A histidine flanked by glutamates marks the helical site studied here, on a hemerythrin-like domain-containing protein from Penicillium. Every structure below was predicted, and every binding outcome was computed from those structures rather than measured.

Target sequence: MSIKNYLNLCLEFCENLETRHKIEETRIFPYLATRMPAFANQDQLIQQHEVIHKGLERFESHVRNCLRGNTDLRWNEIKDILDALGTTLWEHLDDEVKELGAEQTRKYWSKKDMSRIPM

The starting nanobody, numbered sequentially like the target and serving as the first baseline: DVQLVESGGGLVQAGGSLGLSCAASGTSKGFDYMGWYRQAPGKQREMVATSIVGYPPLYADSAKGRFTISRDNAKNTVYLQMNSLKPEDTAVYYCNYLREIRRYRYELYWGQGTQVTVSS

Predicted structure:
């Protein structure tokens, strides 16, 4: 894989994660909130995503600067950015798994209800 | 700059009805993602109804069949018609608006709330 192809995959990752958060905030979390109290706290859910957005902005900006030739590609710097973002992302995903785990999902939702989650 | 002003709260007997409204202003964009939430004393704030332009409205199970969210886009106003009210519906009712401030980034705005009290 070329360095340019790798950096473009990083941009795709950023776009995909931002798109996921948009759908969660505007569609999925309101739907889950109809029955699940954890998803009615919109301020907290948006704030959790805001922390990830800031990490993604830092990562995306560095990647774009490398692609434009505005800075040298330094692998330790990319690793440091990804490690910080990864810590935040893992914490957020752990919270979502706890609230959306199979036991919690079965507590509130049928198999049919899950197929109707808006996307 | 964004302002949400709720009205229509008050005291009502169990079994009665109230209509709430939330007038929104302060942006050139449409008010696409609006909802009603409520908070009773000593309880967490909970979702009541959500209106997303282009999609069917969403209701909490406790509101379904009794409450109806609607909107008048010409007035930038969202409504909550509450029928068959129960003492358990007593709460401060808040309107909110999820504003897209740039691509993929949202800010949440709340009104000041309107008190609904349902007496037995």
């Amino acid at each position: 894989m070329s360095i340019k192809n790798y950096l473009n995959l990083c941009l795709e990752f950023c776009e995909n994660l931002e798109t996921r958060h948009k759908i969660e905030e505007t569609r999925i979390f309101p739907y889950l909130a109809t029955r699940m109290p954890a998803f009615a706290n919109q301020d907290q859910l948006i704030q959790q995503h805001e922390v990830i957005h800031k990490g993604l902005e830092r990562f995306e900006s560095h990647v774009r600067n490398c692609l434009r030739g505005n800075t040298d590609l330094r692998w330790n710097e990319i690793k440091d950015i990804l490690d910080a973002l990864g810590t935040t992302l893992w914490e957020h995903l752990d919270d979502e798994v706890k609230e959306l785990g199979a036991e919690q999902t079965r507590k509130y939702w049928s198999k049919k209800d899950m197929s109707r989650i808006p996307m | 700059d964004v302002q949400l002003v709720e009205s229509g709260g008050g005291l009502v007997q169990a079994g009665g009805s109230l209509g709430l409204s939330c007038a929104a202003s302060g942006t050139s964009k449409g008010f696409d993602y609006m909802g009603w939430y409520r908070q009773a004393p000593g309880k967490q704030r909970e979702m009541v109804a959500t209106s997303i332009v282009g999609y069917p409205p969403l209701y909490a199970d406790s509101a379904k069949g009794r409450f109806t969210i609607s909107r008048d886009n010409a007035k930038n106003t969202v409504y909550l018609q509450m029928n068959s009210l129960k003492p358990e519906d007593t709460a401060v009712y808040y309107c909110n608006y999820l504003r897209e401030i740039r691509r993929y980034r949202y800010e949440l705005y709340w009104g000041q709330g309107t008190q609904v009290t349902v007496s037995s």

The first variant swapped the binder's CDR3 leucine, L108G. The leucine had packed against the target's Q42, D43 and I46. In this model, the swap appeared to leave the binder far worse at binding. No reliable pose emerged, but glycine probably left a gap where the leucine had rested.

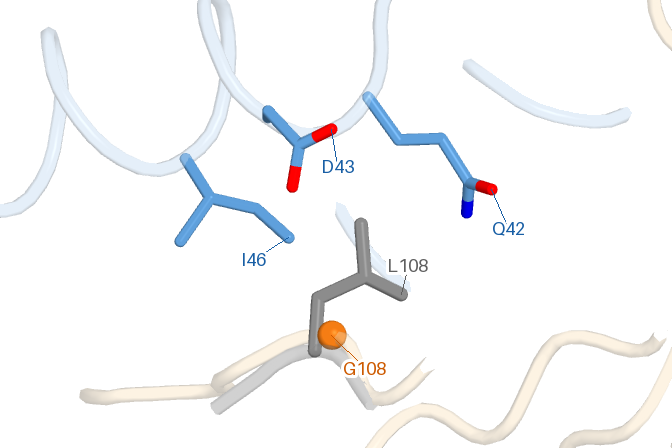
L108G beside target Q42, D43 and I46, with the old side chain gray, the new one orange and target residues blue. Dashes in these pictures mark polar contacts in a single prediction; some don't hold up in repeat predictions, and the text doesn't count them.

Next came Y55F, R103Y and Y104G. Binder Y55, in CDR2, had hydrogen-bonded to target R27. In CDR3, R103 had formed a salt bridge with target E15, while Y104 had hydrogen-bonded to E15 and T19 and lain against E15, E18 and K22. The prediction was weaker binding. The pose was uncertain, and each swap removed a polar group that had been in use.

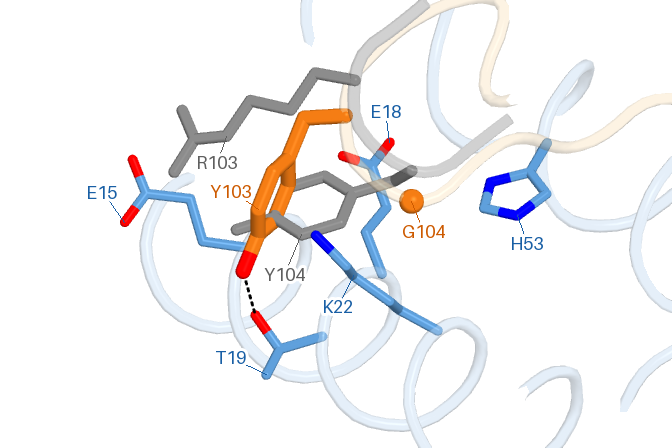
Y104G and R103Y near target E15, E18, T19 and K22.

L108P replaced the leucine resting on target Q42, D43 and I46. The computed verdict was strongly detrimental, with no dependable pose. Proline is also nonpolar, but it probably lacked the reach and may have strained the backbone.

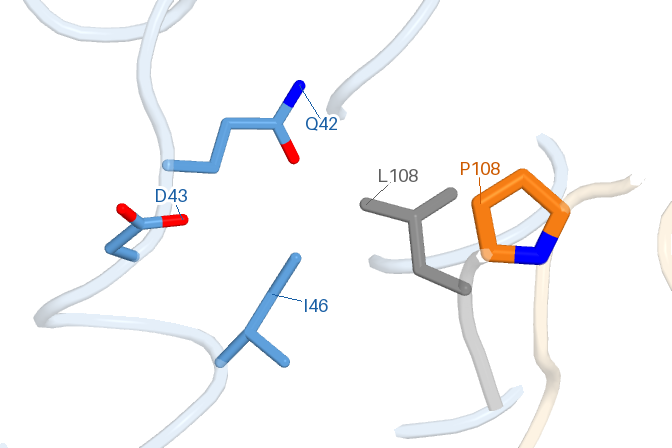
L108P near target Q42, D43 and I46.

Y55W, Y59P and L108I altered the contacts with target R27, T34 (only grazed by CDR2's Y59) and the patch around I46, respectively. The binder appeared far worse in the model and could not be placed reliably. Even the conservative isoleucine could not be judged apart from its companions.

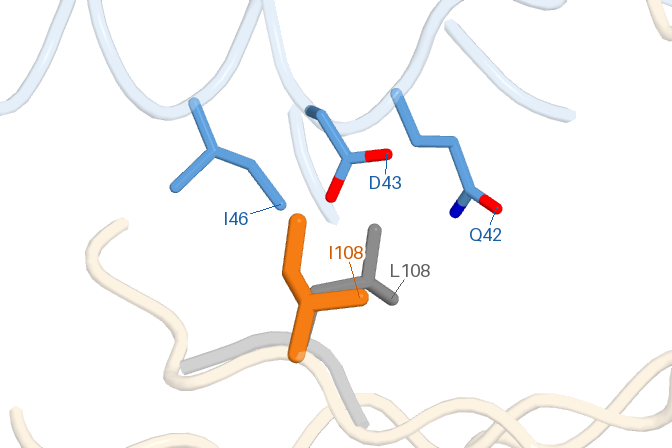
L108I near target Q42, D43 and I46.

Y55R replaced the tyrosine that had packed against and hydrogen-bonded to target R27. It was predicted to make the binder bind better, and became the baseline. The arginine kept the packing but brought two positive charges together. Arginines can stack, though these contacts did not really explain the gain.

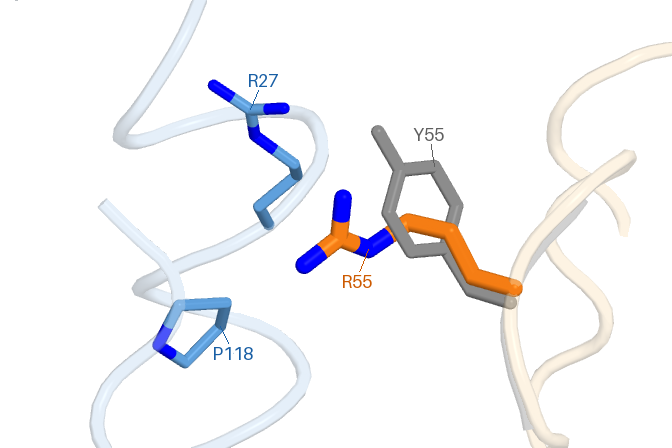
Y55R near target R27 and P118.

Y33F, N96D and L108S followed. Binder Y33, in CDR1, had lain against target T26, CDR3's N96 had hydrogen-bonded to Q42, and L108 had covered the I46 patch. The modelled verdict was severely detrimental, and the pose unresolved. Losing the leucine might have sufficed, given the earlier single swaps.

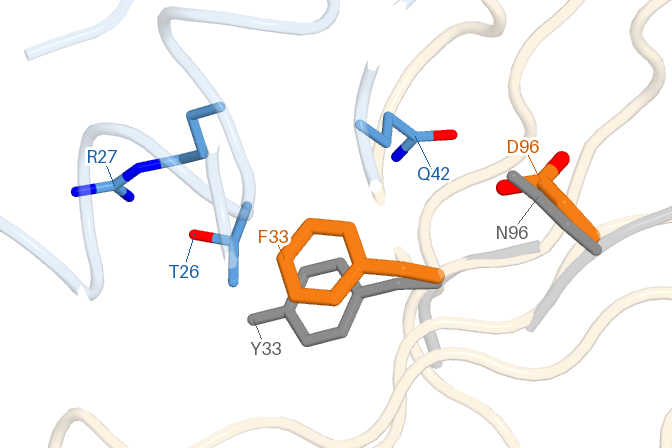
Y33F and N96D near target T26, R27 and Q42.

T50I changed a CDR2 residue that skimmed target P30, and Y104S removed the ring that contacted E15, E18 and K22. In this model, the pair left the binder worse at binding. I50 and Y33 now packed on P30, but S104 touched only E18 and K22, R103 lost its E15 salt bridge, and L98 left T26. The CDR3 losses probably outweighed the added packing.

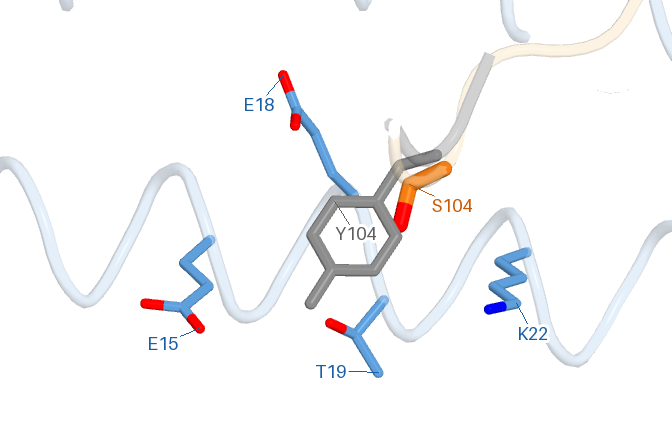
Y104S near target E15, E18, T19 and K22.

I52T, L98D and R103T came together. Binder I52, in CDR2, had brushed target T26, CDR3's L98 had packed on E25 and T26, and R103 had paired with E15. Predicted binding fell steeply, leaving no trustworthy pose. An aspartate beside E25 and a lost positive charge would both suit this acidic surface poorly.

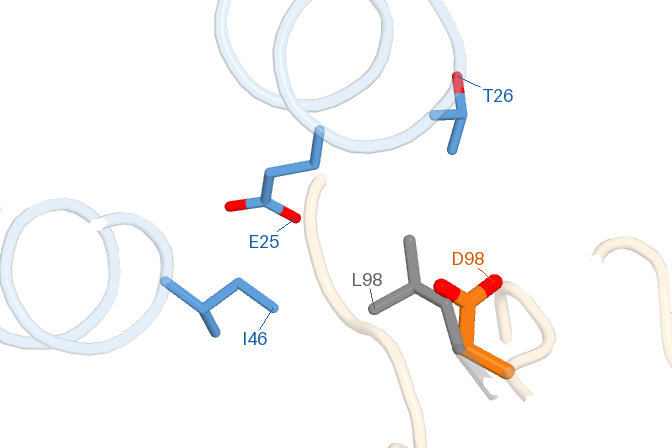
L98D near target E25, T26 and I46.

D32Y changed a CDR1 residue with no stable target contact, while Y106R replaced a CDR3 ring lying on target K22 and T26. The computed verdict was beneficial, and both swaps entered the baseline. Y32 remained disengaged, but R106 formed salt bridges with E18 and E25 while packing on E25 and the like-charged K22. Binder E100 paired with K22 and the Y104 backbone bonded to H53, although framework Y37 and D61 lost some contacts. The new charge pairs were the likeliest cause, though neither swap was tested alone.

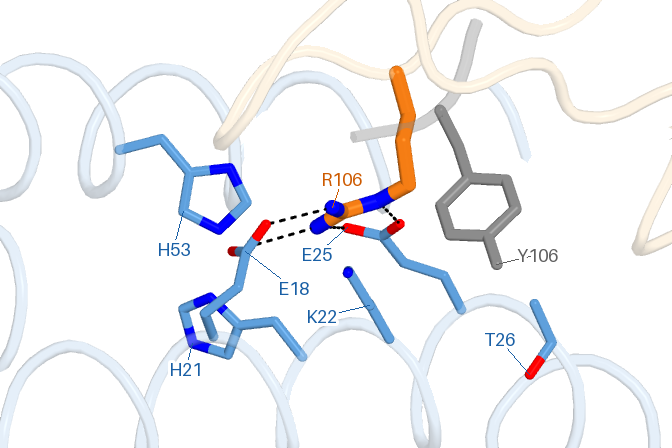
Y106R near target E18, K22, E25 and T26.

Y32L replaced the tyrosine that had found no lasting partner. The binder appeared no better or worse in the model, so the baseline stayed. The leucine reached target K22 and T26, but that packing seemingly added little.

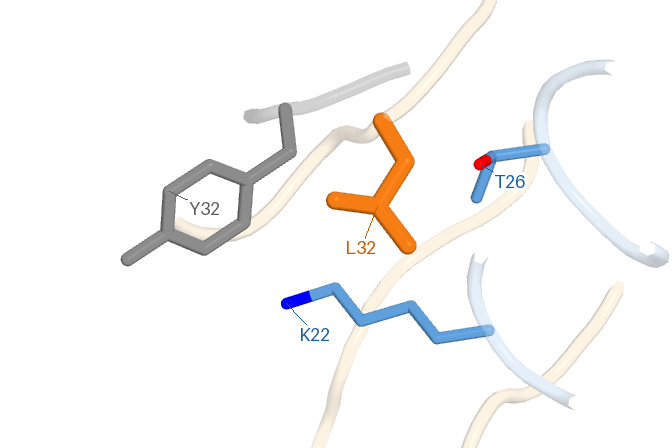
Y32L near target K22 and T26.

Y33F was then paired with R106G. Binder Y33 had packed on target T26 and P30 and hydrogen-bonded to Q42, while R106 had bridged E18 and E25. The variant was predicted to bind far worse. Its placement was unreliable, plausibly because the hydroxyl and both salt bridges went at once.

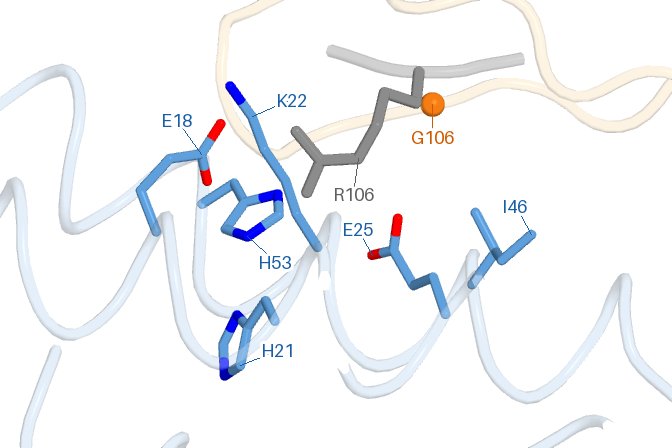
R106G near target E18, K22 and E25.

Y32L returned with E100Q and Y104F. Binder Y32 had been free and E100 had paired with target K22. Y104 had by now settled against E18, H53, L56, E57 and E60, with a hydrogen bond to E60. The modelled verdict was inconsequential, and nothing was kept. L32 met K22 and T26, Q100 only grazed E18 and K22, and F104 retained the packing without the E60 bond. The hydroxyl and the K22 salt bridge seemed dispensable, unless other contacts compensated.

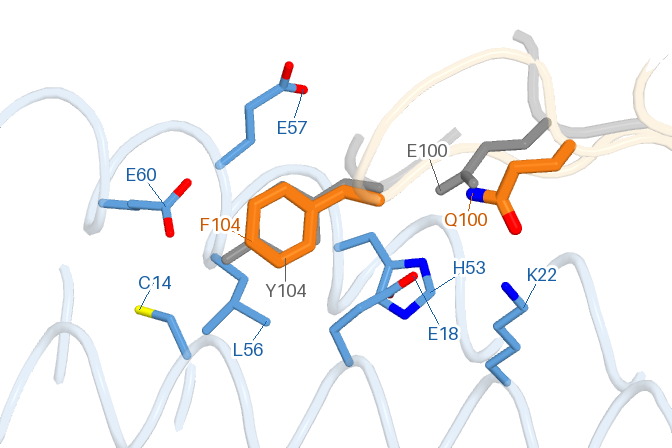
Y104F and E100Q near target E18, K22, H53, L56 and E60.

R103Y and R106W put aromatic rings in place of arginines that had paired with target E15 and E60, and with E18 and E25, respectively. In this model, they left the binder far worse at binding. No clear pose formed, suggesting that bulk could not substitute for charge.

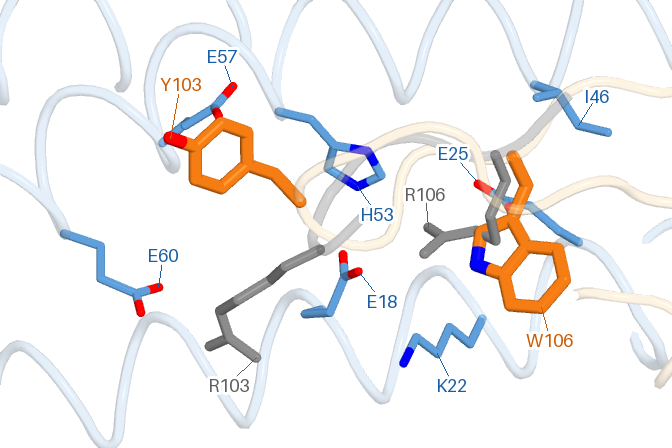
R106W and R103Y near target E18, E25, E57 and E60.

N96Y replaced the asparagine hydrogen-bonded to target Q42. The prediction was much weaker binding, without a credible pose. The ring was probably too large for a spot that had held a small amide.

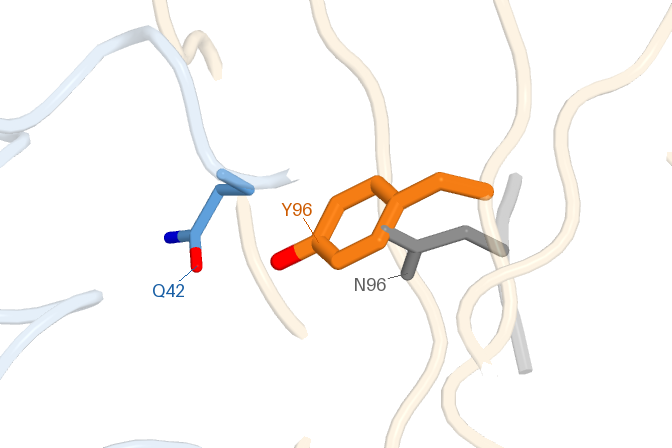
N96Y near target Q42.

L98I changed a residue now in only faint contact with target E25, T26 and I46, and R106N removed the arginine spanning E18 and E25. The computed verdict was strongly detrimental. I98 packed on T26, N106 made just a hydrogen bond to E25, and Y104 shifted toward E15, losing its backbone bond to H53. The short, neutral amide probably could not replace two salt bridges.

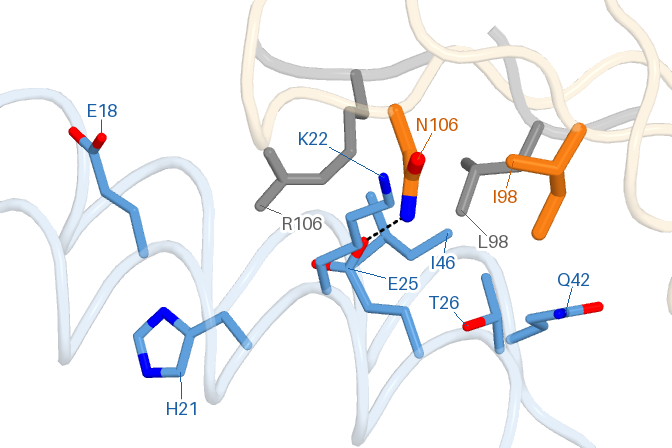
R106N and L98I near target E18, K22, E25 and T26.

R55K changed the residue packed against target R27, and Y104R replaced the ring lying around H53 and L56. The binder appeared about as good as before in the model, and the baseline stood. K55 stayed near R27 without packing, while R104 paired with E15 and E60 and touched E18. The salt bridges may have offset the lost packing.

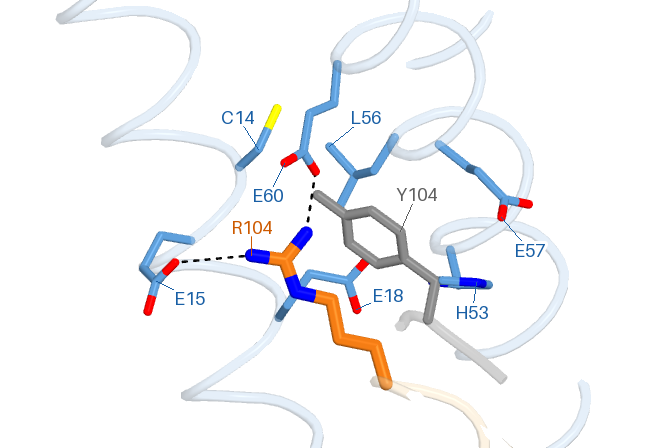
Y104R near target E15, E18, H53 and E60.

Y32L was next combined with R103K and R105H. Binder Y32 had lacked a steady contact, R103 had paired with target E15 and E60, and CDR3's R105 with E50. The trio was predicted to bind better and became the baseline. L32 touched T26, and K103 kept both salt bridges and packed on E18, despite nearing R64. H105 hydrogen-bonded to and packed against E50, and binder D61 regained its packing on R35. Since Y32L alone had been neutral, a closer CDR3 fit was the likelier reason.

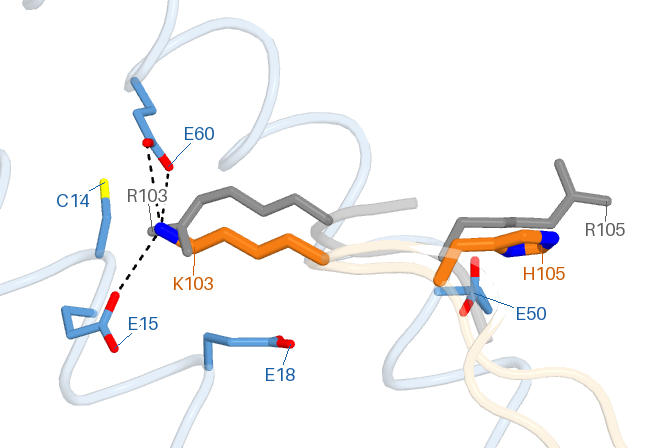
R103K and R105H near target E15, E18, E50 and E60.

Y33R replaced the ring on target T26 and P30, and R106Y restored tyrosine where arginine had bridged E18 and E25. The modelled verdict was heavily detrimental. R33 paired with E25 and hydrogen-bonded to Q42, but Y106 touched only K22, and K103 lost E18 and E60. The new salt bridge apparently could not make up for a loosened CDR3 and the missing ring at 33.

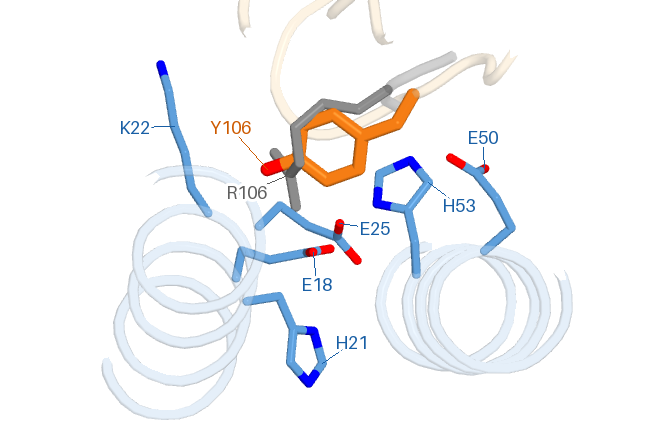
R106Y near target E18, K22, E25 and E50.

The best design carried D32L, Y55R, R103K, R105H and Y106R relative to the start. It was predicted to bind far better, with moderate confidence in its interface.

Final sequence: DVQLVESGGGLVQAGGSLGLSCAASGTSKGFLYMGWYRQAPGKQREMVATSIVGRPPLYADSAKGRFTISRDNAKNTVYLQMNSLKPEDTAVYYCNYLREIRKYHRELYWGQGTQVTVSS

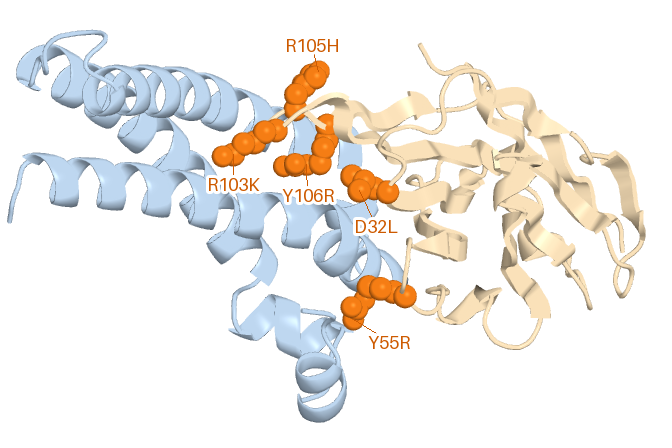
The final complex, with the target pale blue, the binder pale orange and side chains that differ from the start as orange spheres.

Against this target, the predictions favored a CDR3 that met the glutamates with long, positive side chains: R106 for target E18 and E25, lysine or arginine at 103 for E15 and E60, and R102 for E57. Histidine at 105 suited E50. Binder position 104 seemed to need a large side chain, aromatic or arginine, while 32 was permissive. The predictions also favored L108 on the target's I46 patch, a small amide at 96 near Q42, and arginine over tyrosine at 55 beside R27. Framework Y37, M47, D61 and W110, with CDR2's L58, supplied further contacts but were never varied.

The clearest swaps to avoid, each tested alone, were glycine or proline at 108 and tyrosine at 96. Variants that removed the positive charge at 103 or 106, shrank 104, or replaced Y33 or L98 were also consistently disfavored, though always alongside other swaps.